The target is a TPR repeat-containing protein from Desulfobulbaceae, possibly just one domain of it.

Target sequence: MSTDIDQEQQQPKSQAQQDYEEGLEKMKNKALPLAAAAFHNALLGFEEAGDEAGVARAVTKLAEICLLREEYPKALEHLQRALTICRAANDHLSATYLEKQLFYTNIALNNQERALNLGLDLLAAYQDYNNPAGAVEILEKLAEVYLAAGNREKAAECLRTAAGIHKSFKHQRAAQQMLDQAETLLRQS

Starting binder: MKKPSFLLLLDNVENFSEEEIIDALKEAAASKDKKVKKKAKKILKKLIKRGASNKSAVKEIAKALKK

This is the structural model for those sequences.
């Protein structure tokens, strides 16, 4: 049975939920200004109802639109608000997703110290949750951030760690390329 | 005991790896909360529609959610 039937039998959709769903439709059609207006209306309605889950969903979509428009300071505000709600709900999966968006957003803003702190926290989380693909993605990006900051030693350390993960999954060519890059960086220092 | 919560997952399935979704669904399948299981069924349908490589995990989750 469809969960749509269950929602109709329990309670009709709120206006905020209808506005949120309109936002999703407008995003699918790439009508970003209309999507943002619908999500903002949804946000206001969720706030009035005290629906923190709805608020988190709405501001996460507003952040996505901000990122597409390269409006990074506004994206940070929305992402932080959503993260606070998801942490309060003990939703570590959603929190890690939002932390990753914050990480990339701070990189785009050239906020190097904040990006490094977020990236290191993400790496620890992916290792704790045994997510090697996530760990490799973050390590590669951390190496880029360290290199841009002039820290060749830490960039090389990130590459060697990512190479070790690739090696354990038999991605030997990728692992060797990263090891060669790390050795080159260390020789130049 | 930590209760499953996946506030953002249902509307952002494309932004999560198959492994992350499967882990969340396994946790949800162990929950006694009917609302958690109903949301998990919606998420599972989206994962299947996207194309899941781990067919055995999907089958196990589907069976557990029907209980």
């Amino acid at each position: 049975m469809s969960t749509d039937i269950d929602q109709e039998q329990q309670q009709p959709k709120s206006q905020a939920q209808q506005d949120y769903e309109e936002g999703l439709e407008k995003m699918k059609n790439k009508a970003l200004p209309l999507a943002a207006a619908a999500f903002h209306n949804a946000l206001l309605g969720f706030e009035e109802a005290g629906d923190e889950a709805g608020v988190a969903r709405a501001v996460t979509k507003l952040a996505e639109i901000c990122l597409l428009r390269e409006e990074y300071p506004k994206a940070l505000e929305h992402l932080q608000r959503a993260l606070t709600i998801c942490r309060a709900a003990n939703d570590h999966l959603s929190a890690t997703y939002l932390e990753k968006q914050l990480f990339y957003t701070n990189i785009a803003l050239n906020n190097q110290e904040r990006a490094l702190n977020l990236g290191l926290d993400l790496l620890a989380a992916y290792q704790d949750y045994n997510n090697p693909a996530g760990a490799v993605e973050i390590l590669e990006k951390l190496a880029e951030v360290y290199l841009a900051a002039g820290n060749r030693e830490k960039a090389a350390e990130c590459l060697r760690t990512a190479a070790g993960i690739h090696k354990s999954f038999k991605h030997q060519r990728a692992a060797q390329q990263m090891l060669d890059q790390a050795e080159t960086l260390l020789r130049q220092s | 005991m930590k209760k499953p919560s996946f506030l953002l997952l249902l509307d952002n399935v494309e932004n999560f790896s198959e492994e992350e979704i499967i882990d969340a669904l396994k946790e949800a399948a162990a929950s006694k909360d009917k609302k958690v299981k109903k949301k998990a069924k919606k998420i599972l349908k989206k994962l299947i529609k996207r194309g899941a490589s781990n067919k055995s995990a999907v089958k196990e989750i589907a069976k557990a959610l029907k209980k």

All structures and effects on binding described here are a model's predictions, presumably reasonable but not measured.

The first trial applies L8F+N12D+K42T to the starting binder, our initial baseline, and predicted affinity falls sharply. Binder Leu8 normally nestles among the target's Arg57, Thr60, Cys86, Ser94 and Leu98, while Asn12 hydrogen-bonds to target Lys61 and Lys42 has no stable contact. Phenylalanine may be too bulky for the Leu8 site, but the variant cannot be placed reliably and no substitution can be singled out.

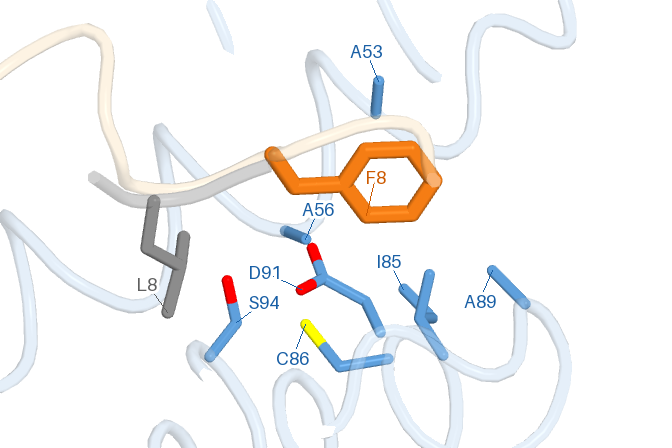
L8F near target Ala56, Cys86 and Ser94, with the old side chain gray, the new one orange and target residues blue. Here and below, any dashes link polar atoms that lie close in one sampled model; the text goes by what most predictions agree on, which may be fewer bonds.

In trial 2, F16Y+E27D gives a poorer predicted binder. The ring at binder loop position 16 rests on target Leu93 and Tyr97 both before and after, and position 27 makes no lasting contact either way. The contacts do not explain the loss, though tyrosine's hydroxyl may suit this greasy patch poorly.

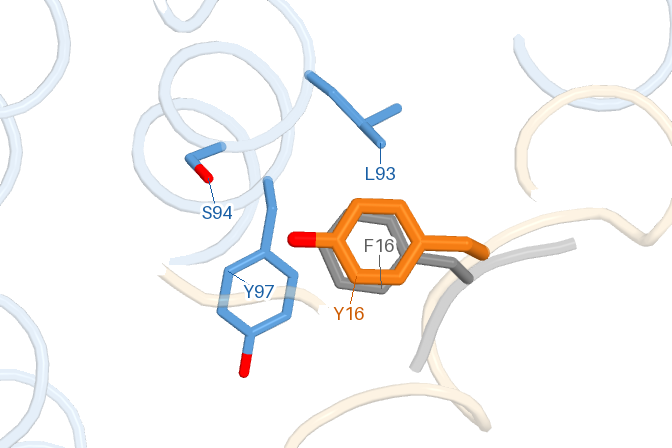
F16Y with target Leu93, Ser94 and Tyr97.

L7D+K42Y, in trial 3, is predicted to be very harmful, leaving no dependable binding arrangement. Binder Leu7 lies against target Ala53 and Cys86, and its backbone hydrogen-bonds to target Asp91. Aspartate would replace a hydrophobic contact with a negative charge close to another acid. That is a plausible cause, although K42Y is not tested separately.

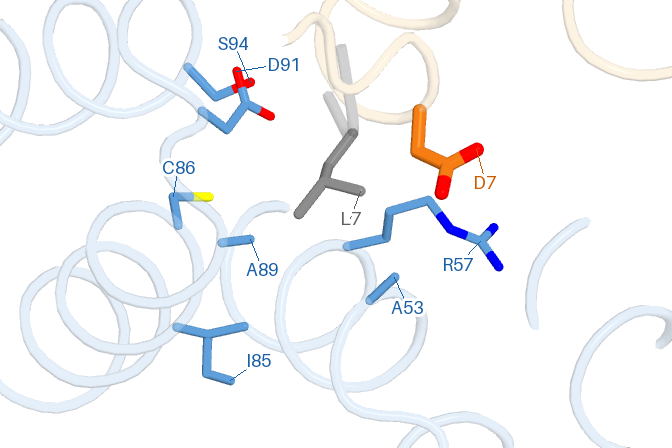
L7D among target Ala53, Cys86 and Asp91.

Trial 4 makes S53T+K59S, and predicted affinity holds about level. Neither binder position, one in a loop and one in the fourth helix, engages the target before or after. The baseline stays.

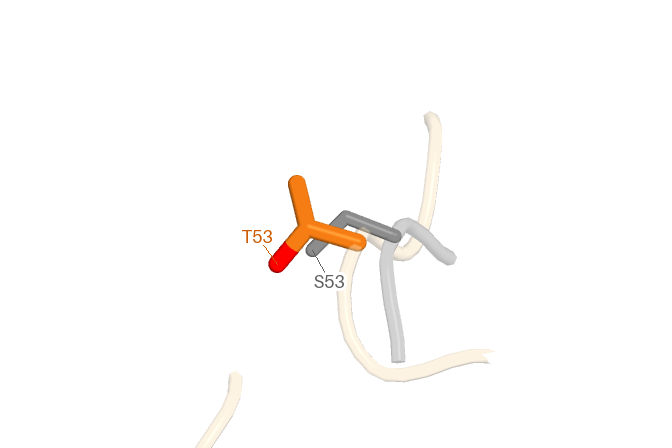
S53T, with no target residue close enough to draw.

In trial 5, L7I+A24G is predicted to be harmless but no improvement. Isoleucine keeps leucine's contacts with target Ala53, Cys86 and Asp91, suggesting that a similar hydrophobic side chain serves as well. Binder position 24 only grazes target Leu93 as either alanine or glycine. Elsewhere, binder Asp11 loses its backbone hydrogen bond to target Lys61 without evident cost.

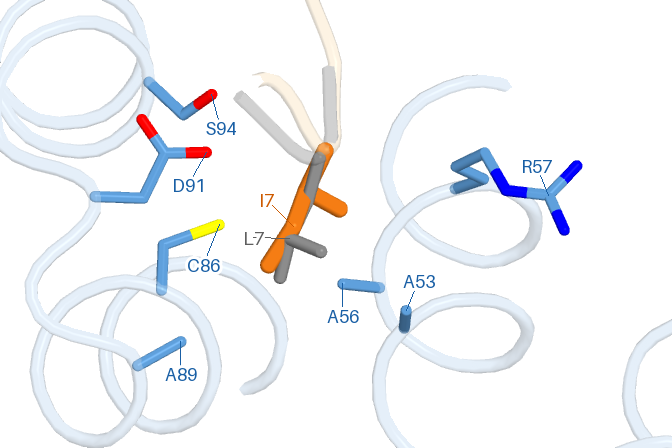
L7I beside target Ala53, Cys86 and Asp91.

With L7R+N15V+K42H in trial 6, the design is far less likely to bind, by the model, and has no reliable placement. Arginine brings a long, charged side chain to the binder's hydrophobic Leu7 site. Valine cannot make the side-chain hydrogen bond that binder Asn15 can offer target Tyr97. Either could matter, and a contribution from K42H cannot be excluded.

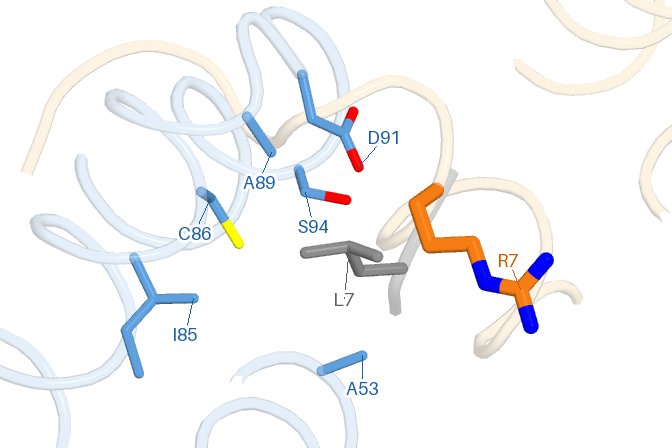
L7R laid onto the earlier design's pose, near target Ala53, Cys86 and Asp91.

Trial 7 tests E19N alone, and the predicted effect is neutral. Glu19, in the binder's second helix, only brushes target Asn131, and asparagine gives up that touch. Binder Leu8 picks up a contact with target Tyr97, but the baseline is unchanged.

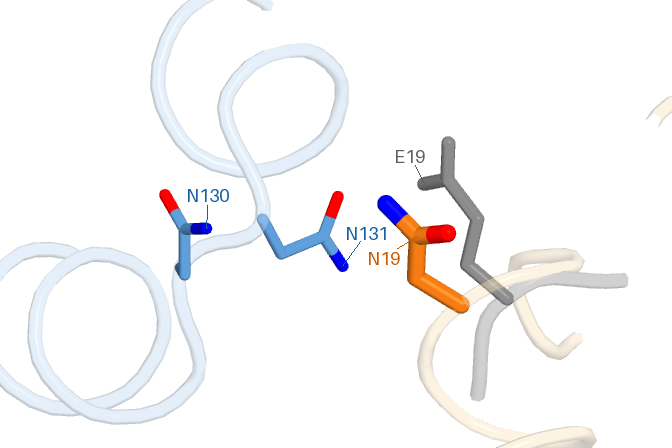
E19N near target Asn130 and Asn131.

Predicted affinity drops steeply in trial 8, with N15F+E20Q. In the baseline, binder Asn15 both touches and hydrogen-bonds to target Tyr97, while Glu20 leans on target Leu93 and hydrogen-bonds to Asn131. A large ring at 15 may fit badly, or the lost charge at 20 may matter. With no trustworthy structure, the two cannot be separated.

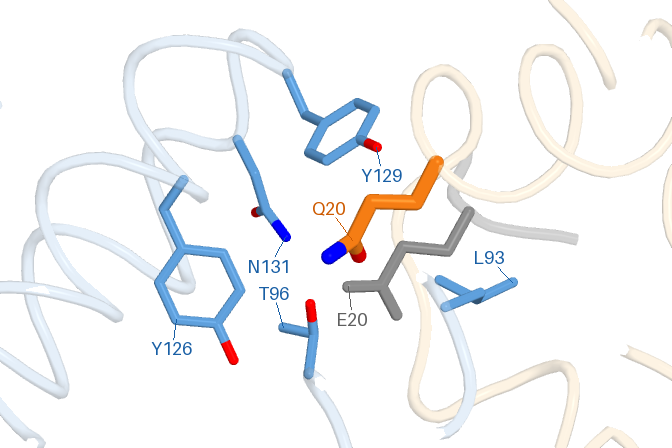
E20Q with target Leu93, Tyr129 and Asn131.

Trial 9, K2R+K42W+K45R, has a negative predicted effect. Binder positions 2 and 45 lose faint contacts with target His92 and Ser2, respectively, and binder Glu20 loses its hydrogen bond to target Asn131. The new Trp42 reaches Ile5 near the target's N-terminus, so an added hydrophobic contact does not guarantee a better design.

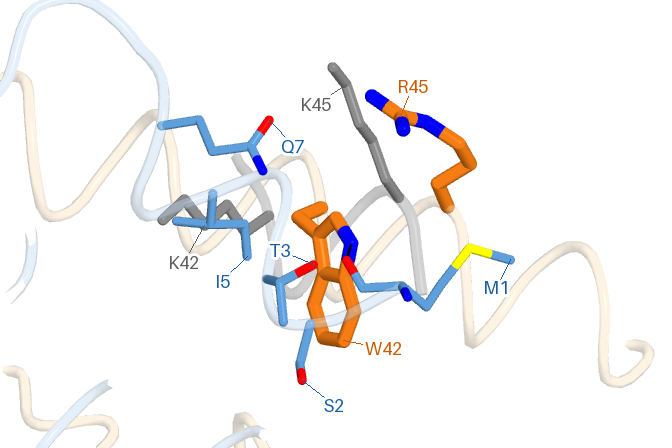
K42W and K45R beside target Met1, Ser2, Thr3, Ile5 and Gln7.

A24I, in trial 10, leaves predicted affinity about where it was. In the binder's second helix, isoleucine packs against target Leu93, which alanine scarcely reached. The chemistry is well matched, but it brings no clear gain here and is not kept.

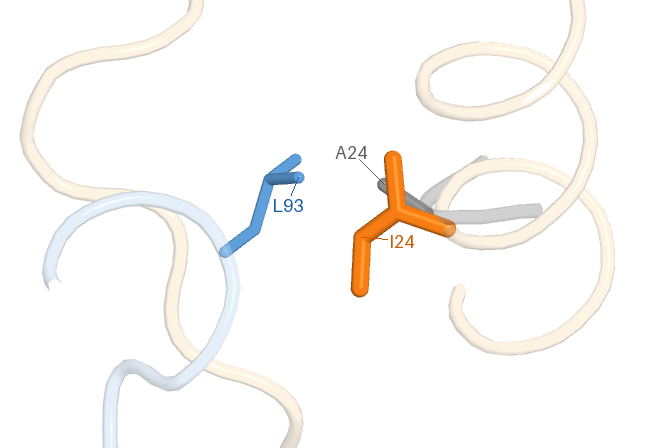
A24I next to target Leu93.

In trial 11, L8T makes a much poorer predicted binder, which the model cannot dock with confidence. This single substitution isolates binder Leu8. Threonine is shorter and more polar, and probably cannot fill the space between target Arg57, Thr60, Cys86, Ser94 and Leu98. Together with the phenylalanine variant, this suggests a site particular about size and shape.

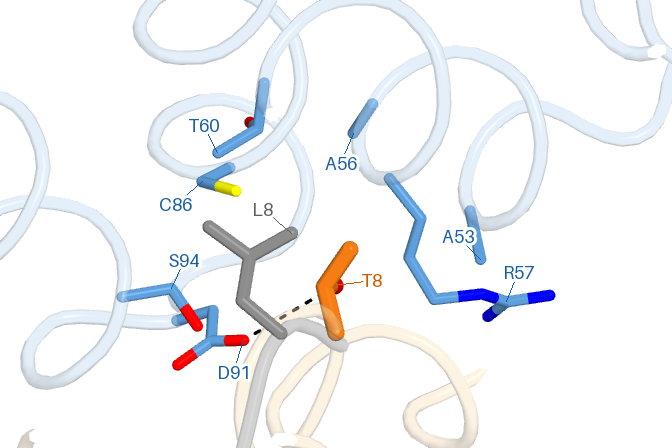
L8T among target Arg57, Thr60, Cys86 and Ser94.

Trial 12 introduces F6L, with little change in predicted affinity. Binder Phe6 holds target Asp91 through a backbone hydrogen bond, whereas leucine keeps only a light touch. Neither that bond nor the ring appears essential, and the baseline stays.

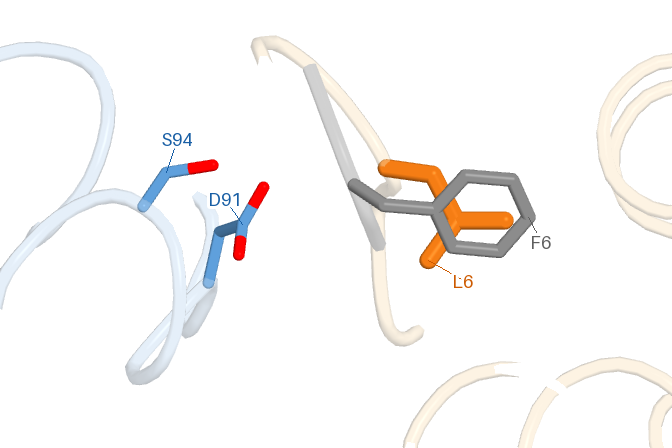
F6L near target Asp91 and Ser94.

With M1S+N15K+E19N in trial 13, predicted affinity rises. Lys15, in the binder's first helix, still lies against target Tyr97 but trades asparagine's hydrogen bond for a salt bridge to target Glu64. Lysine suits both neighbors, offering a hydrocarbon stem to the ring and a positive tip to the acid. It is the likeliest contributor, since position 1 makes no stable contact and E19N alone was neutral, but it is not isolated. Although binder Glu20 loses its hydrogen bond to target Asn131, this design becomes the baseline.

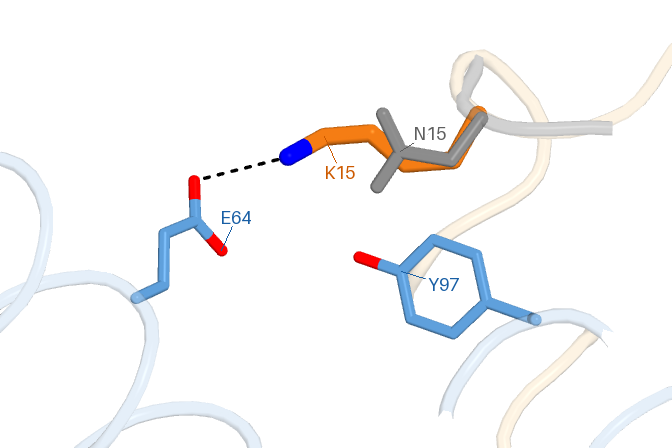
N15K with target Glu64 and Tyr97.

Trial 14 tries F16Y alone on the new baseline, and it is predicted to be harmful. The binder's ring again keeps its contacts with target Leu93 and Tyr97. This time the loss belongs to the added hydroxyl, perhaps because a polar group is costly to accommodate there.

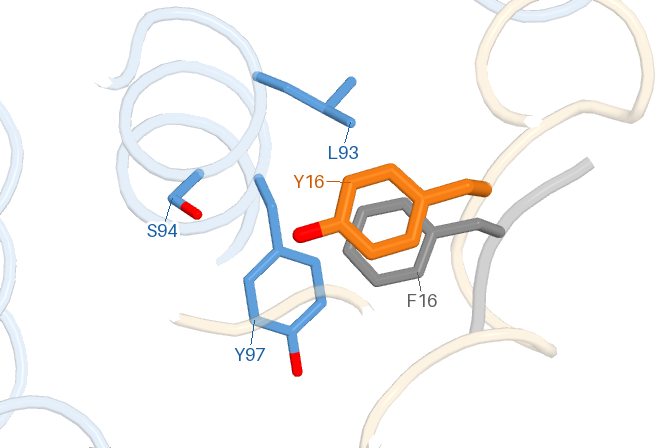
F16Y against target Leu93, Ser94 and Tyr97.

In trial 15, E27K+V36T yields a better predicted binder, and both substitutions are carried forward. Neither position, in the binder's second and third helices, contacts the target steadily before or after. Binder Phe6 gains a backbone hydrogen bond to target Asp91, as seen in the starting design. The benefit may be indirect, since the contacts do not trace it to either substitution.

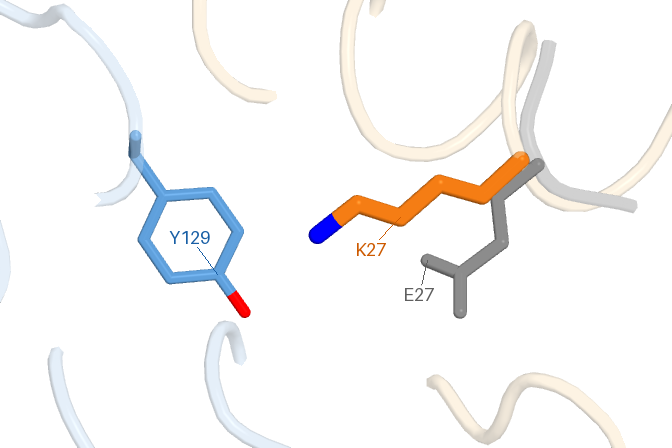
E27K near target Tyr129.

Trial 16 returns to A24I, and the predicted effect is positive, so it joins the baseline. As before, the binder's isoleucine turns a glancing touch on target Leu93 into real packing, extending the cover provided by binder Phe16 and Glu20. The same substitution was neutral in trial 10, so its value seems to depend on the surrounding sequence.

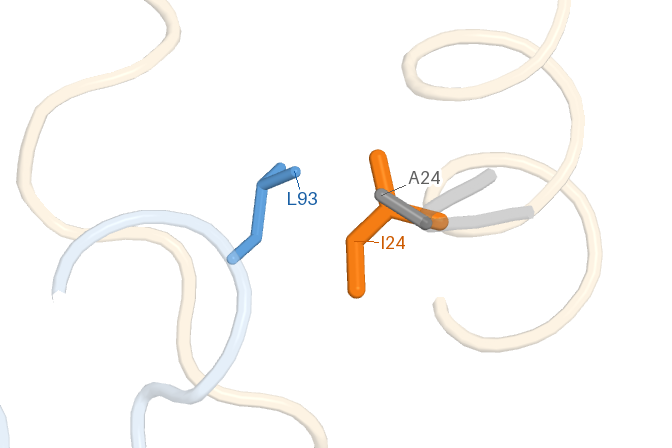
A24I alongside target Leu93.

D23N+K37R+K45E, in trial 17, is predicted to be harmless, without any gain. None of these binder positions has a persistent target contact before or after, which may explain why even a charge reversal is tolerated. They are not kept.

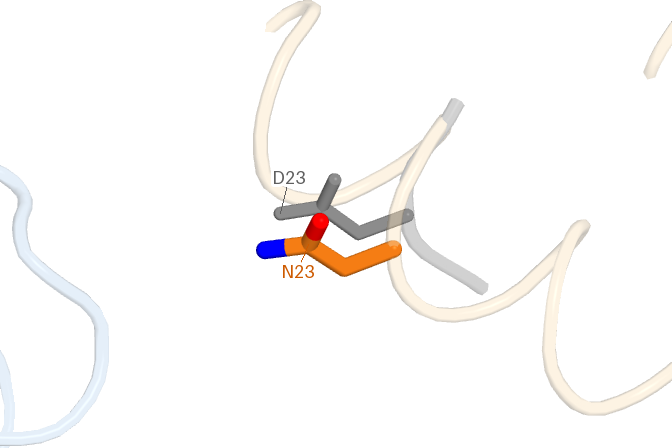
D23N, with no target residue near enough to show.

The best design is the one from trial 16, carrying M1S+N15K+E19N+A24I+E27K+V36T. It is a far better predicted binder than the start, with a confidently modelled interface.

Final binder: SKKPSFLLLLDNVEKFSENEIIDILKKAAASKDKKTKKKAKKILKKLIKRGASNKSAVKEIAKALKK

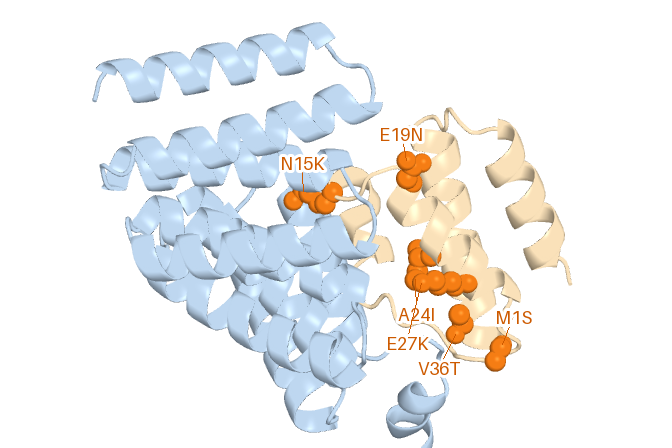
The final complex, with the target pale blue, the binder pale orange and side chains that differ from the start as orange spheres.

The predictions favor a binder anchored by two hydrophobic loop residues. Position 8 should stay leucine, seated among target Arg57, Thr60, Cys86, Ser94 and Leu98, and position 7 can be leucine or isoleucine beside target Ala53. The loop's backbone hydrogen-bonds to target Asp91 and Ser94. In the first helix, binder Asp11 and Asn12 supply polar contacts to target Tyr20 and Lys61, and lysine at 15 is favored for pairing with target Glu64 while resting on Tyr97. Phenylalanine at 16 covers target Leu93 and Tyr97, with binder Glu20 and, in the right background, isoleucine at 24 adding to the packing on Leu93.

The predictions argue most directly against threonine at binder position 8 and tyrosine at 16. Charge at 7, phenylalanine at 8, and valine or phenylalanine at 15 are also suspect, though seen only in combinations. So are replacements of Lys42, which always accompanied a predicted loss but were never tested alone.